Biochemist: The target is a RidA family protein from unclassified Rhodospirillaceae: MARIAYRGAEFDRSLCLRTDAGCAEGRRLTSERNRAIERRQLASDYQKSRSYAPAVVTEGGHIVWLAGILAPMDEHGESLANNFAGQVRCVFRKMARQLEEAGATLGDVVTMTAFITEVSDNTAFVELRKEFFDEEHYPASTLVTVKALNNPDALVEITATAVTA

The starting nanobody, numbered sequentially, is: QVQLQESGGGLVQAGGSLRLSCAASGQTSSIGRMGWFRQAPGKEREFVALIVIETGKPYYADSVQGRFTISRDNAETTVYLQMNSLKPEDTAVYYCAAEGKSSGGDSDEIDYWGQGTQVTVSS

Predicted complex (target, then binder):
Amino acid sequence: MARIAYRGAEFDRSLCLRTDAGCAEGRRLTSERNRAIERRQLASDYQKSRSYAPAVVTEGGHIVWLAGILAPMDEHGESLANNFAGQVRCVFRKMARQLEEAGATLGDVVTMTAFITEVSDNTAFVELRKEFFDEEHYPASTLVTVKALNNPDALVEITATAVTA
Amino acid sequence: QVQLQESGGGLVQAGGSLRLSCAASGQTSSIGRMGWFRQAPGKEREFVALIVIETGKPYYADSVQGRFTISRDNAETTVYLQMNSLKPEDTAVYYCAAEGKSSGGDSDEIDYWGQGTQVTVSS
């Protein structure tokens, strides 16, 4: 029985790329490999002013599929109940850490779905997202208000997909 | 319900300046961002600038960055667009625009529009 082998099984080991820069800076190797994929956002200036792109086109690379992330408590165990901005920032910090384990950064996020529980928080979410993405790397996005999330103190939950080299 | 009233349009020579004003009335506490779009004859309405009402943070289209400045009067919910170094291609009807705080996603971009004010830049 033939074993199926493909390049995505181990992020750094399965990509035997000819780069000479990597031994000193592992993260720099990942960054240099990002130049091997194409990523293009399709967004007007108005859409970028709302921290998203209607579409992101990629070719090549590896796909990172993130589960939903929420943050009713911060990294120190302190409650973020009733603190929408704190929860958004903490969700993105958690997302960045999870992406780092996969050799990716927030700049590699190509799409997200954000669930909030108060429709009046739309503008705040859009503005807070700008703290975590630069204008060249806004993801595609759906922002939707739901009745509740599965933790009663959660005000936001975000799932996302990234593409990296 | 919000009403928007523009003023300050007119005719100006290339290289000149104009200042547009937009006064909001009605339930202005429901406004999240406010600013300007423009429409030249035969073209689609395009984004110019927006300001976040609560923070004063501005956003600009690339074509006006560095030449136009958006600001607001903190006490009166009036937004200003200072237009410097005007070019003939800035000729358009300028519309005041406001997003409600509950606006979101691709389908609910601008909730309120003004009637427009003409800006004409002659060469």

Structural biologist: All structures and outcomes here come from prediction rather than measurement, and real binding may differ.

Biochemist: The first round is S102Y, in the nanobody's CDR3. What does the serine touch?

Structural biologist: It rests against the target's Val119, and its backbone hydrogen-bonds to Asn122. The replacement is expected to reduce affinity. No reliable binding arrangement emerges, perhaps because a ring is too bulky here.

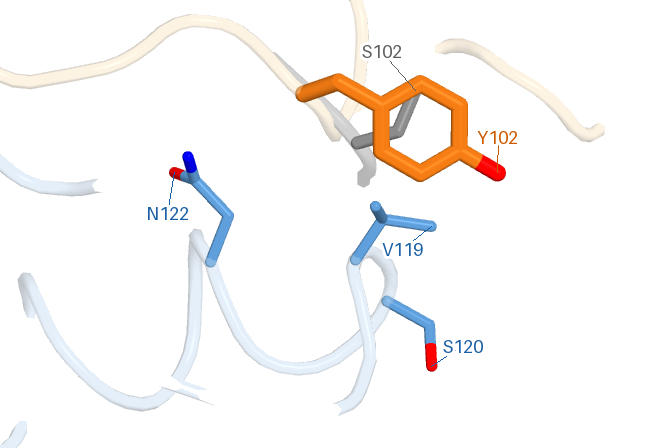
S102Y beside target Val119, Ser120 and Asn122, with the old side chain gray, the new one orange and target residues blue. Only one of the repeated predictions is pictured each time, with dashes for its possible hydrogen bonds; the text follows the consensus of the predictions, so the two can differ.

Biochemist: What about R33G, in CDR1?

Structural biologist: Arg33 hydrogen-bonds to both the side chain and backbone of target Ser49, though it sits near the positive Arg50 and Lys130. Glycine is predicted to destabilize the complex, leaving its geometry uncertain. Those bonds may be worth more than the repulsion costs.

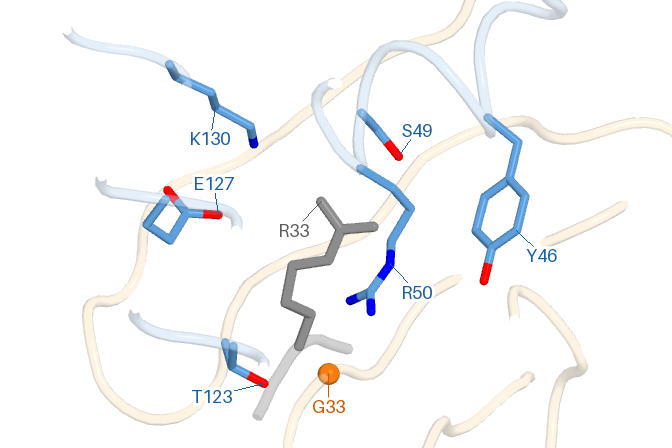
R33G near target Ser49, Arg50 and Lys130.

Biochemist: And Y59D, in CDR2?

Structural biologist: Tyr59 lies against target Ser49, Glu127 and Lys130, hydrogen-bonding to the last two. This replacement is expected to enhance affinity greatly, and it carries forward. Asp59 keeps the Ser49 contact and forms a salt bridge with Lys130, which apparently outweighs having Glu127 nearby. Elsewhere, the binder's Phe47 reaches Ser49, and its Asp108 gains a hydrogen bond to target Tyr52.

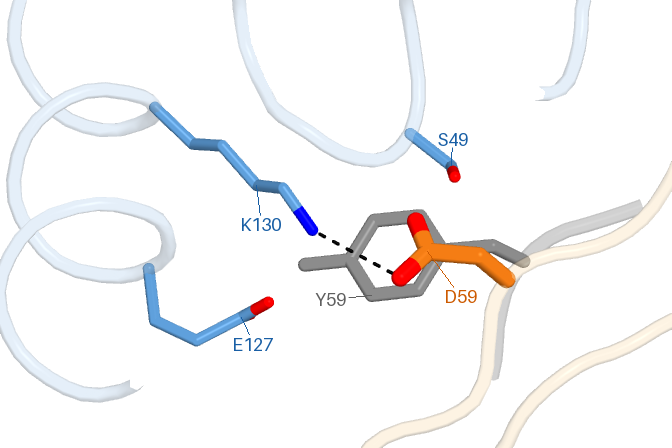
Y59D with target Ser49, Glu127 and Lys130.

Biochemist: How does K57R+D108S fare?

Structural biologist: Lys57, in CDR2, pairs with target Glu127 close to Lys130. Asp108, in CDR3, touches target Tyr46 and hydrogen-bonds to Gln47 and Tyr52. Together the replacements are predicted to stabilize the complex, so both join the best design so far. Arg57 keeps the salt bridge and also leans on Lys130, while Ser108 only grazes Tyr46 and Arg50. The binder's Asp106 gains a hydrogen bond to the backbone of target Leu143. Either replacement could be responsible for the improvement.

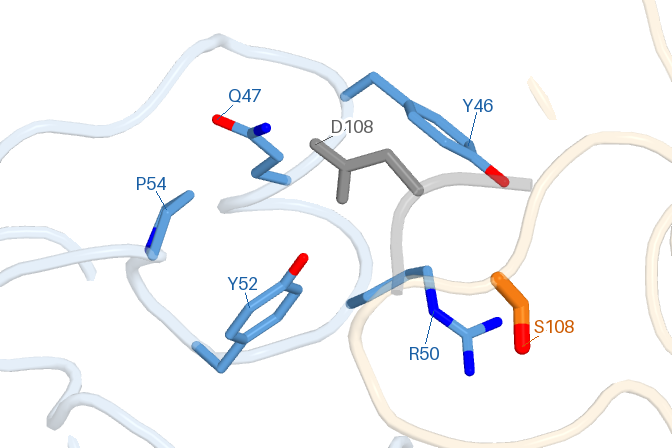
D108S among target Tyr46, Gln47, Arg50 and Tyr52.

Biochemist: What does D59E do?

Structural biologist: Asp59 touches target Ser49 and pairs with Lys130, beside Glu127. With glutamate, a large reduction in affinity is expected, and the nanobody has no convincing placement. The charge is unchanged, so length probably matters: an extra methylene could overshoot Lys130 or bring the acid too close to Glu127.

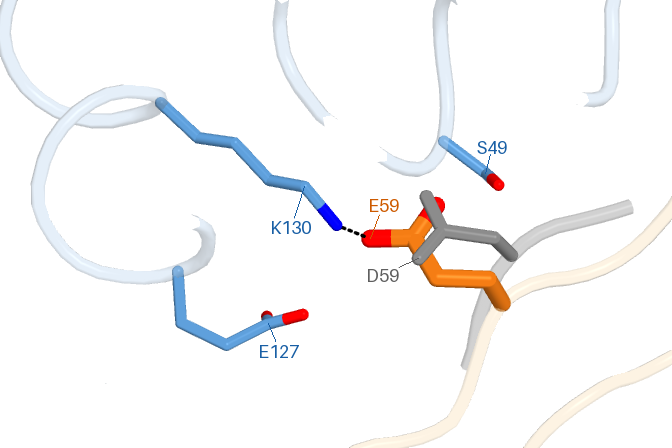
D59E with target Ser49, Glu127 and Lys130.

Biochemist: Next comes R33P+E99Q.

Structural biologist: Arg33 holds target Ser49, while Glu99, in CDR3, hydrogen-bonds to Tyr46 and forms a salt bridge with Arg50. The pair is predicted to destabilize the complex severely, with no dependable structure. Proline cannot make arginine's hydrogen bonds and glutamine lacks the charge, but their effects cannot be separated.

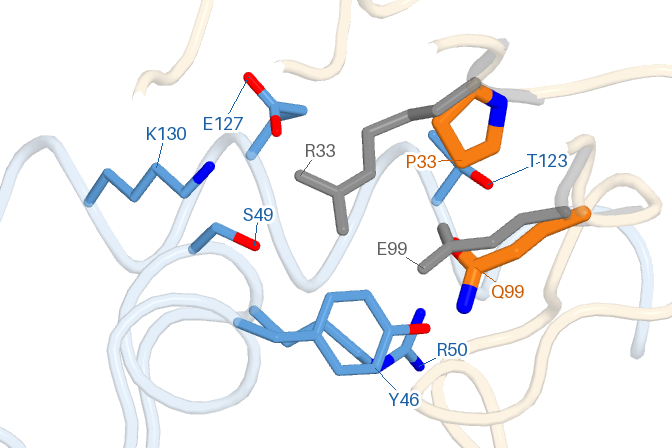
R33P+E99Q overlaid on the earlier pose, near target Tyr46, Ser49 and Arg50.

Biochemist: What happens with R57Y?

Structural biologist: Arg57 pairs with target Glu127 and lies against Lys130. Tyrosine is expected to reduce affinity sharply, and the binding mode becomes unclear. A neutral ring cannot supply the salt bridge, which may be the main loss.

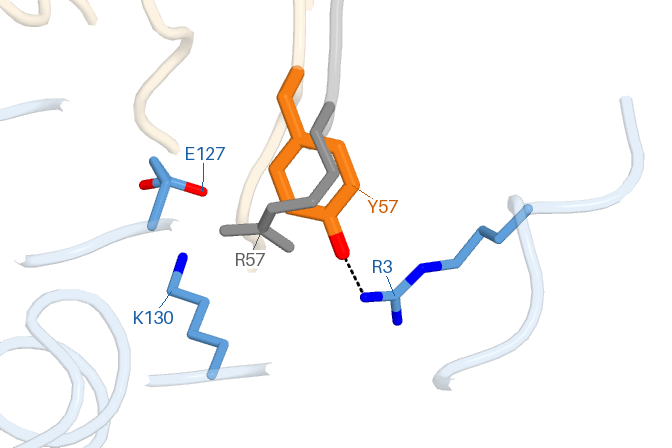
R57Y near target Glu127 and Lys130.

Biochemist: And V52P, also in CDR2?

Structural biologist: The binder's Val52 sits against target Glu127. Strong destabilization of the complex is predicted, without a trustworthy model. That one contact hardly explains it; proline may distort the backbone leading toward Arg57 and Asp59.

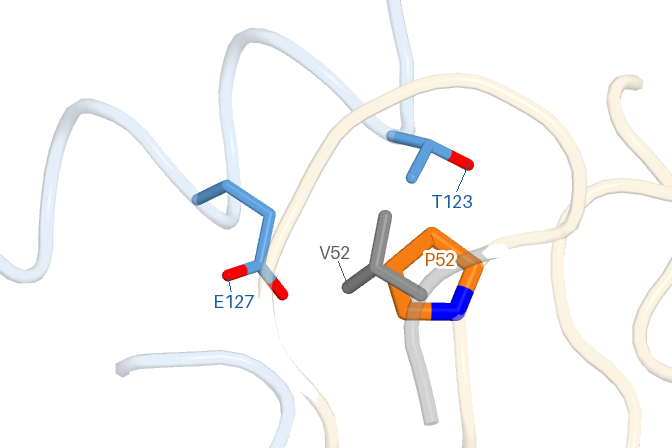
V52P beside target Thr123 and Glu127.

Biochemist: What about S102F+S103A?

Structural biologist: Ser102 touches target Val119, and the backbone of Ser103 hydrogen-bonds to Asn122. This combination is expected to reduce affinity. Phe102 reaches both Val119 and Ser120, but Ala103 merely brushes Asn122. The added packing may not repay the lost hydrogen bond, though neither replacement can be singled out.

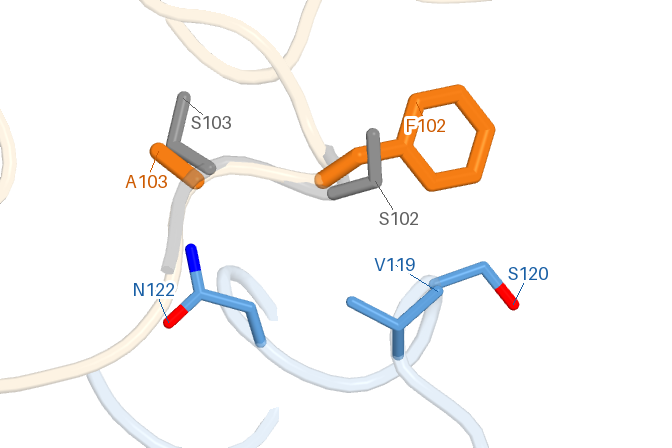
S102F+S103A with target Val119, Ser120 and Asn122.

Biochemist: How does R57S+D59Y compare?

Structural biologist: Arg57 and Asp59 form salt bridges with target Glu127 and Lys130, respectively. Replacing both is predicted to destabilize the complex. Ser57 scarcely reaches Glu127, while Tyr59 touches Ser49 and hydrogen-bonds to Glu135. The binder's Asp62 also stops packing against target Asp45. One new hydrogen bond seems a poor trade for both charge pairs.

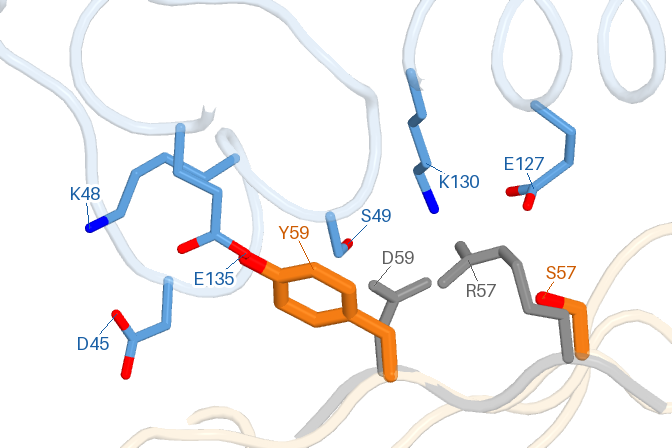
R57S+D59Y near target Ser49, Glu127, Lys130 and Glu135.

Biochemist: What is the result for E99F?

Structural biologist: Glu99 lies against target Tyr46, hydrogen-bonds to it and pairs with Arg50. Phenylalanine is expected to reduce affinity substantially, and no clear docking emerges. A ring might pack against Tyr46, but it offers neither polar interaction, suggesting that this spot needs the carboxylate.

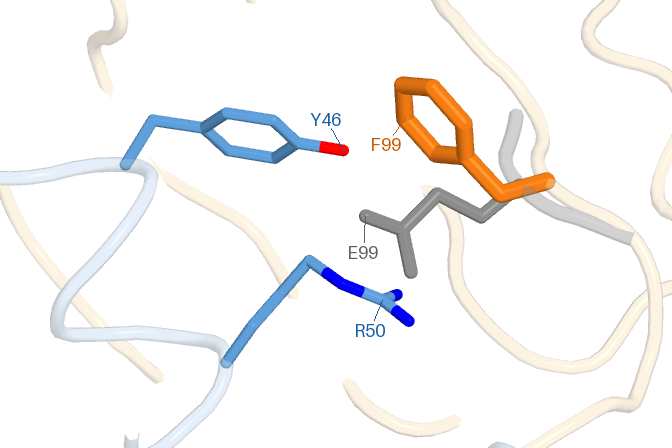
E99F overlaid on the earlier pose, with target Tyr46 and Arg50.

Biochemist: And E99L+G105Y?

Structural biologist: Glu99 engages target Tyr46 and Arg50, and Gly105, also in CDR3, hydrogen-bonds to Arg50 through its backbone. The two replacements are predicted to destabilize the complex greatly, leaving the interface undefined. Leucine removes the charge and tyrosine may crowd the loop; either could suffice.

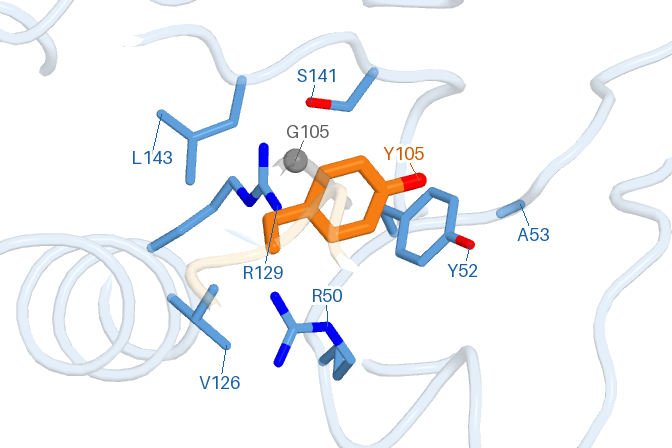
G105Y overlaid on the earlier pose, near target Arg50, Tyr52, Arg129 and Leu143.

Biochemist: What about G105T by itself?

Structural biologist: Gly105 contributes that backbone bond to target Arg50. With threonine, affinity is expected to fall. Thr105 only skims Arg50, Asn122 and Leu143, and the neighboring Asp106 loses its bond to the Leu143 backbone. Glycine probably allows a close fit that a side chain disturbs.

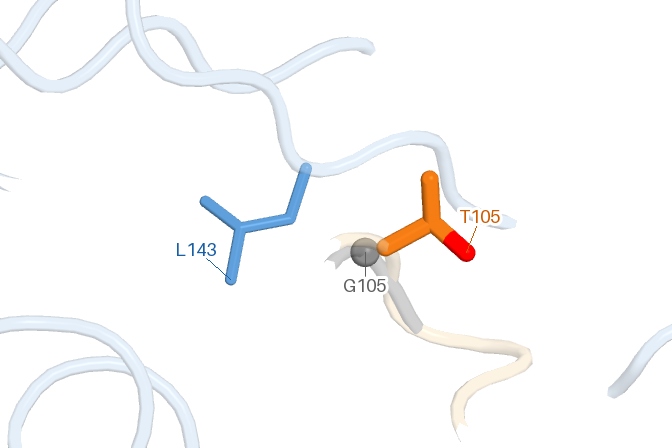
G105T beside target Leu143.

Biochemist: How does V52T+G105N turn out?

Structural biologist: Val52 touches target Glu127, and Gly105 bonds to Arg50. The prediction is a strongly destabilized complex. Thr52 gains a hydrogen bond to Glu127 and contact with Thr123, Arg57 now packs against Glu127, and the Asn105 backbone bonds to target Tyr52 instead of Arg50. However, the binder's Asp106 loses its Tyr52 packing, Arg129 salt bridge and Ser141 hydrogen bond. Those losses likely dominate, although the blame cannot be assigned to one replacement.

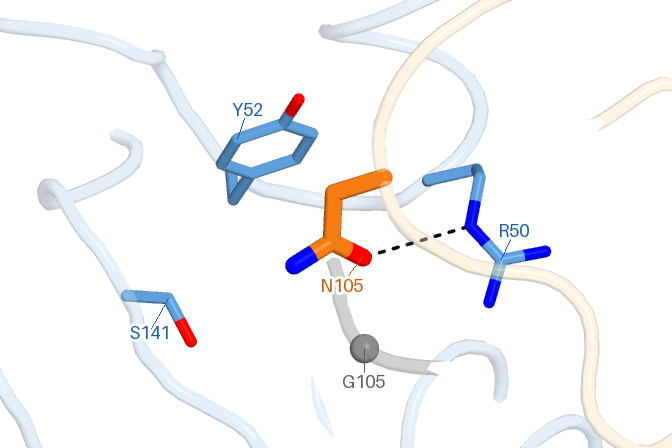
G105N with target Arg50, Tyr52 and Ser141, the old binder overlaid on the new pose.

Biochemist: And R33L+V52N?

Structural biologist: Arg33 hydrogen-bonds to target Ser49, and Val52 rests on Glu127. Together these replacements are expected to reduce affinity markedly, with no credible arrangement of the two proteins. Leucine, like glycine and proline, cannot reproduce the bonds to Ser49, while asparagine's share is unknown.

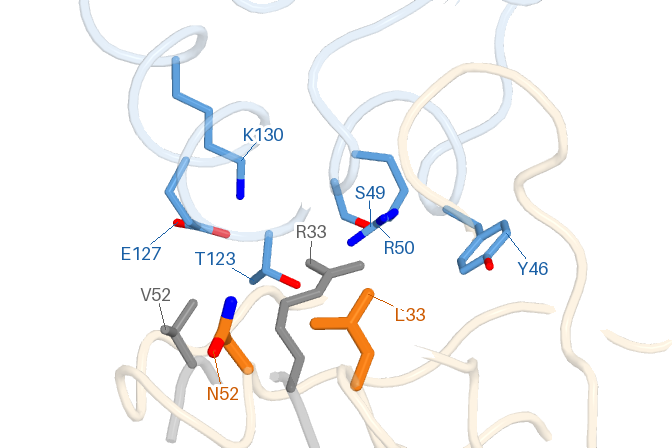
R33L+V52N near target Ser49, Thr123 and Glu127.

Biochemist: Which design is best overall?

Structural biologist: The one carrying K57R+Y59D+D108S. It is expected to enhance affinity greatly over the start, though its interface is predicted with only moderate confidence. Its sequence is: QVQLQESGGGLVQAGGSLRLSCAASGQTSSIGRMGWFRQAPGKEREFVALIVIETGRPDYADSVQGRFTISRDNAETTVYLQMNSLKPEDTAVYYCAAEGKSSGGDSSEIDYWGQGTQVTVSS

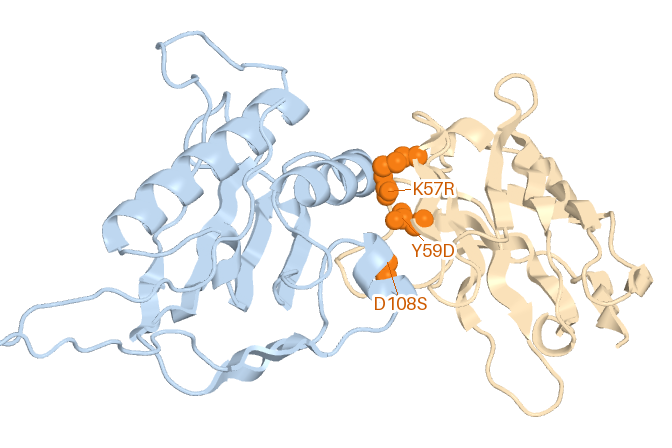
The final complex, with the target pale blue, the binder pale orange and side chains that differ from the start as orange spheres.

Biochemist: So what does this target want from a binder?

Structural biologist: The predictions favor complementary charges at the right reach: the binder's Arg57 facing target Glu127, a short Asp59 facing Lys130, and Glu99 meeting Arg50 and Tyr46. Arg33 supplies hydrogen bonds to Ser49. The binder's Phe37, Phe47, Leu50 and Ile110 pack around target Tyr46, and its Asp106 links to Tyr52, Arg129, Ser141 and Leu143, though these five positions are never varied.

They also favor valine at binder position 52, serines at 102 and 103, and glycine at 105. The things to avoid are a longer acid at 59, neutral residues at 33, 57 or 99, proline at 52, rings at 102, and any new contact that costs an established salt bridge.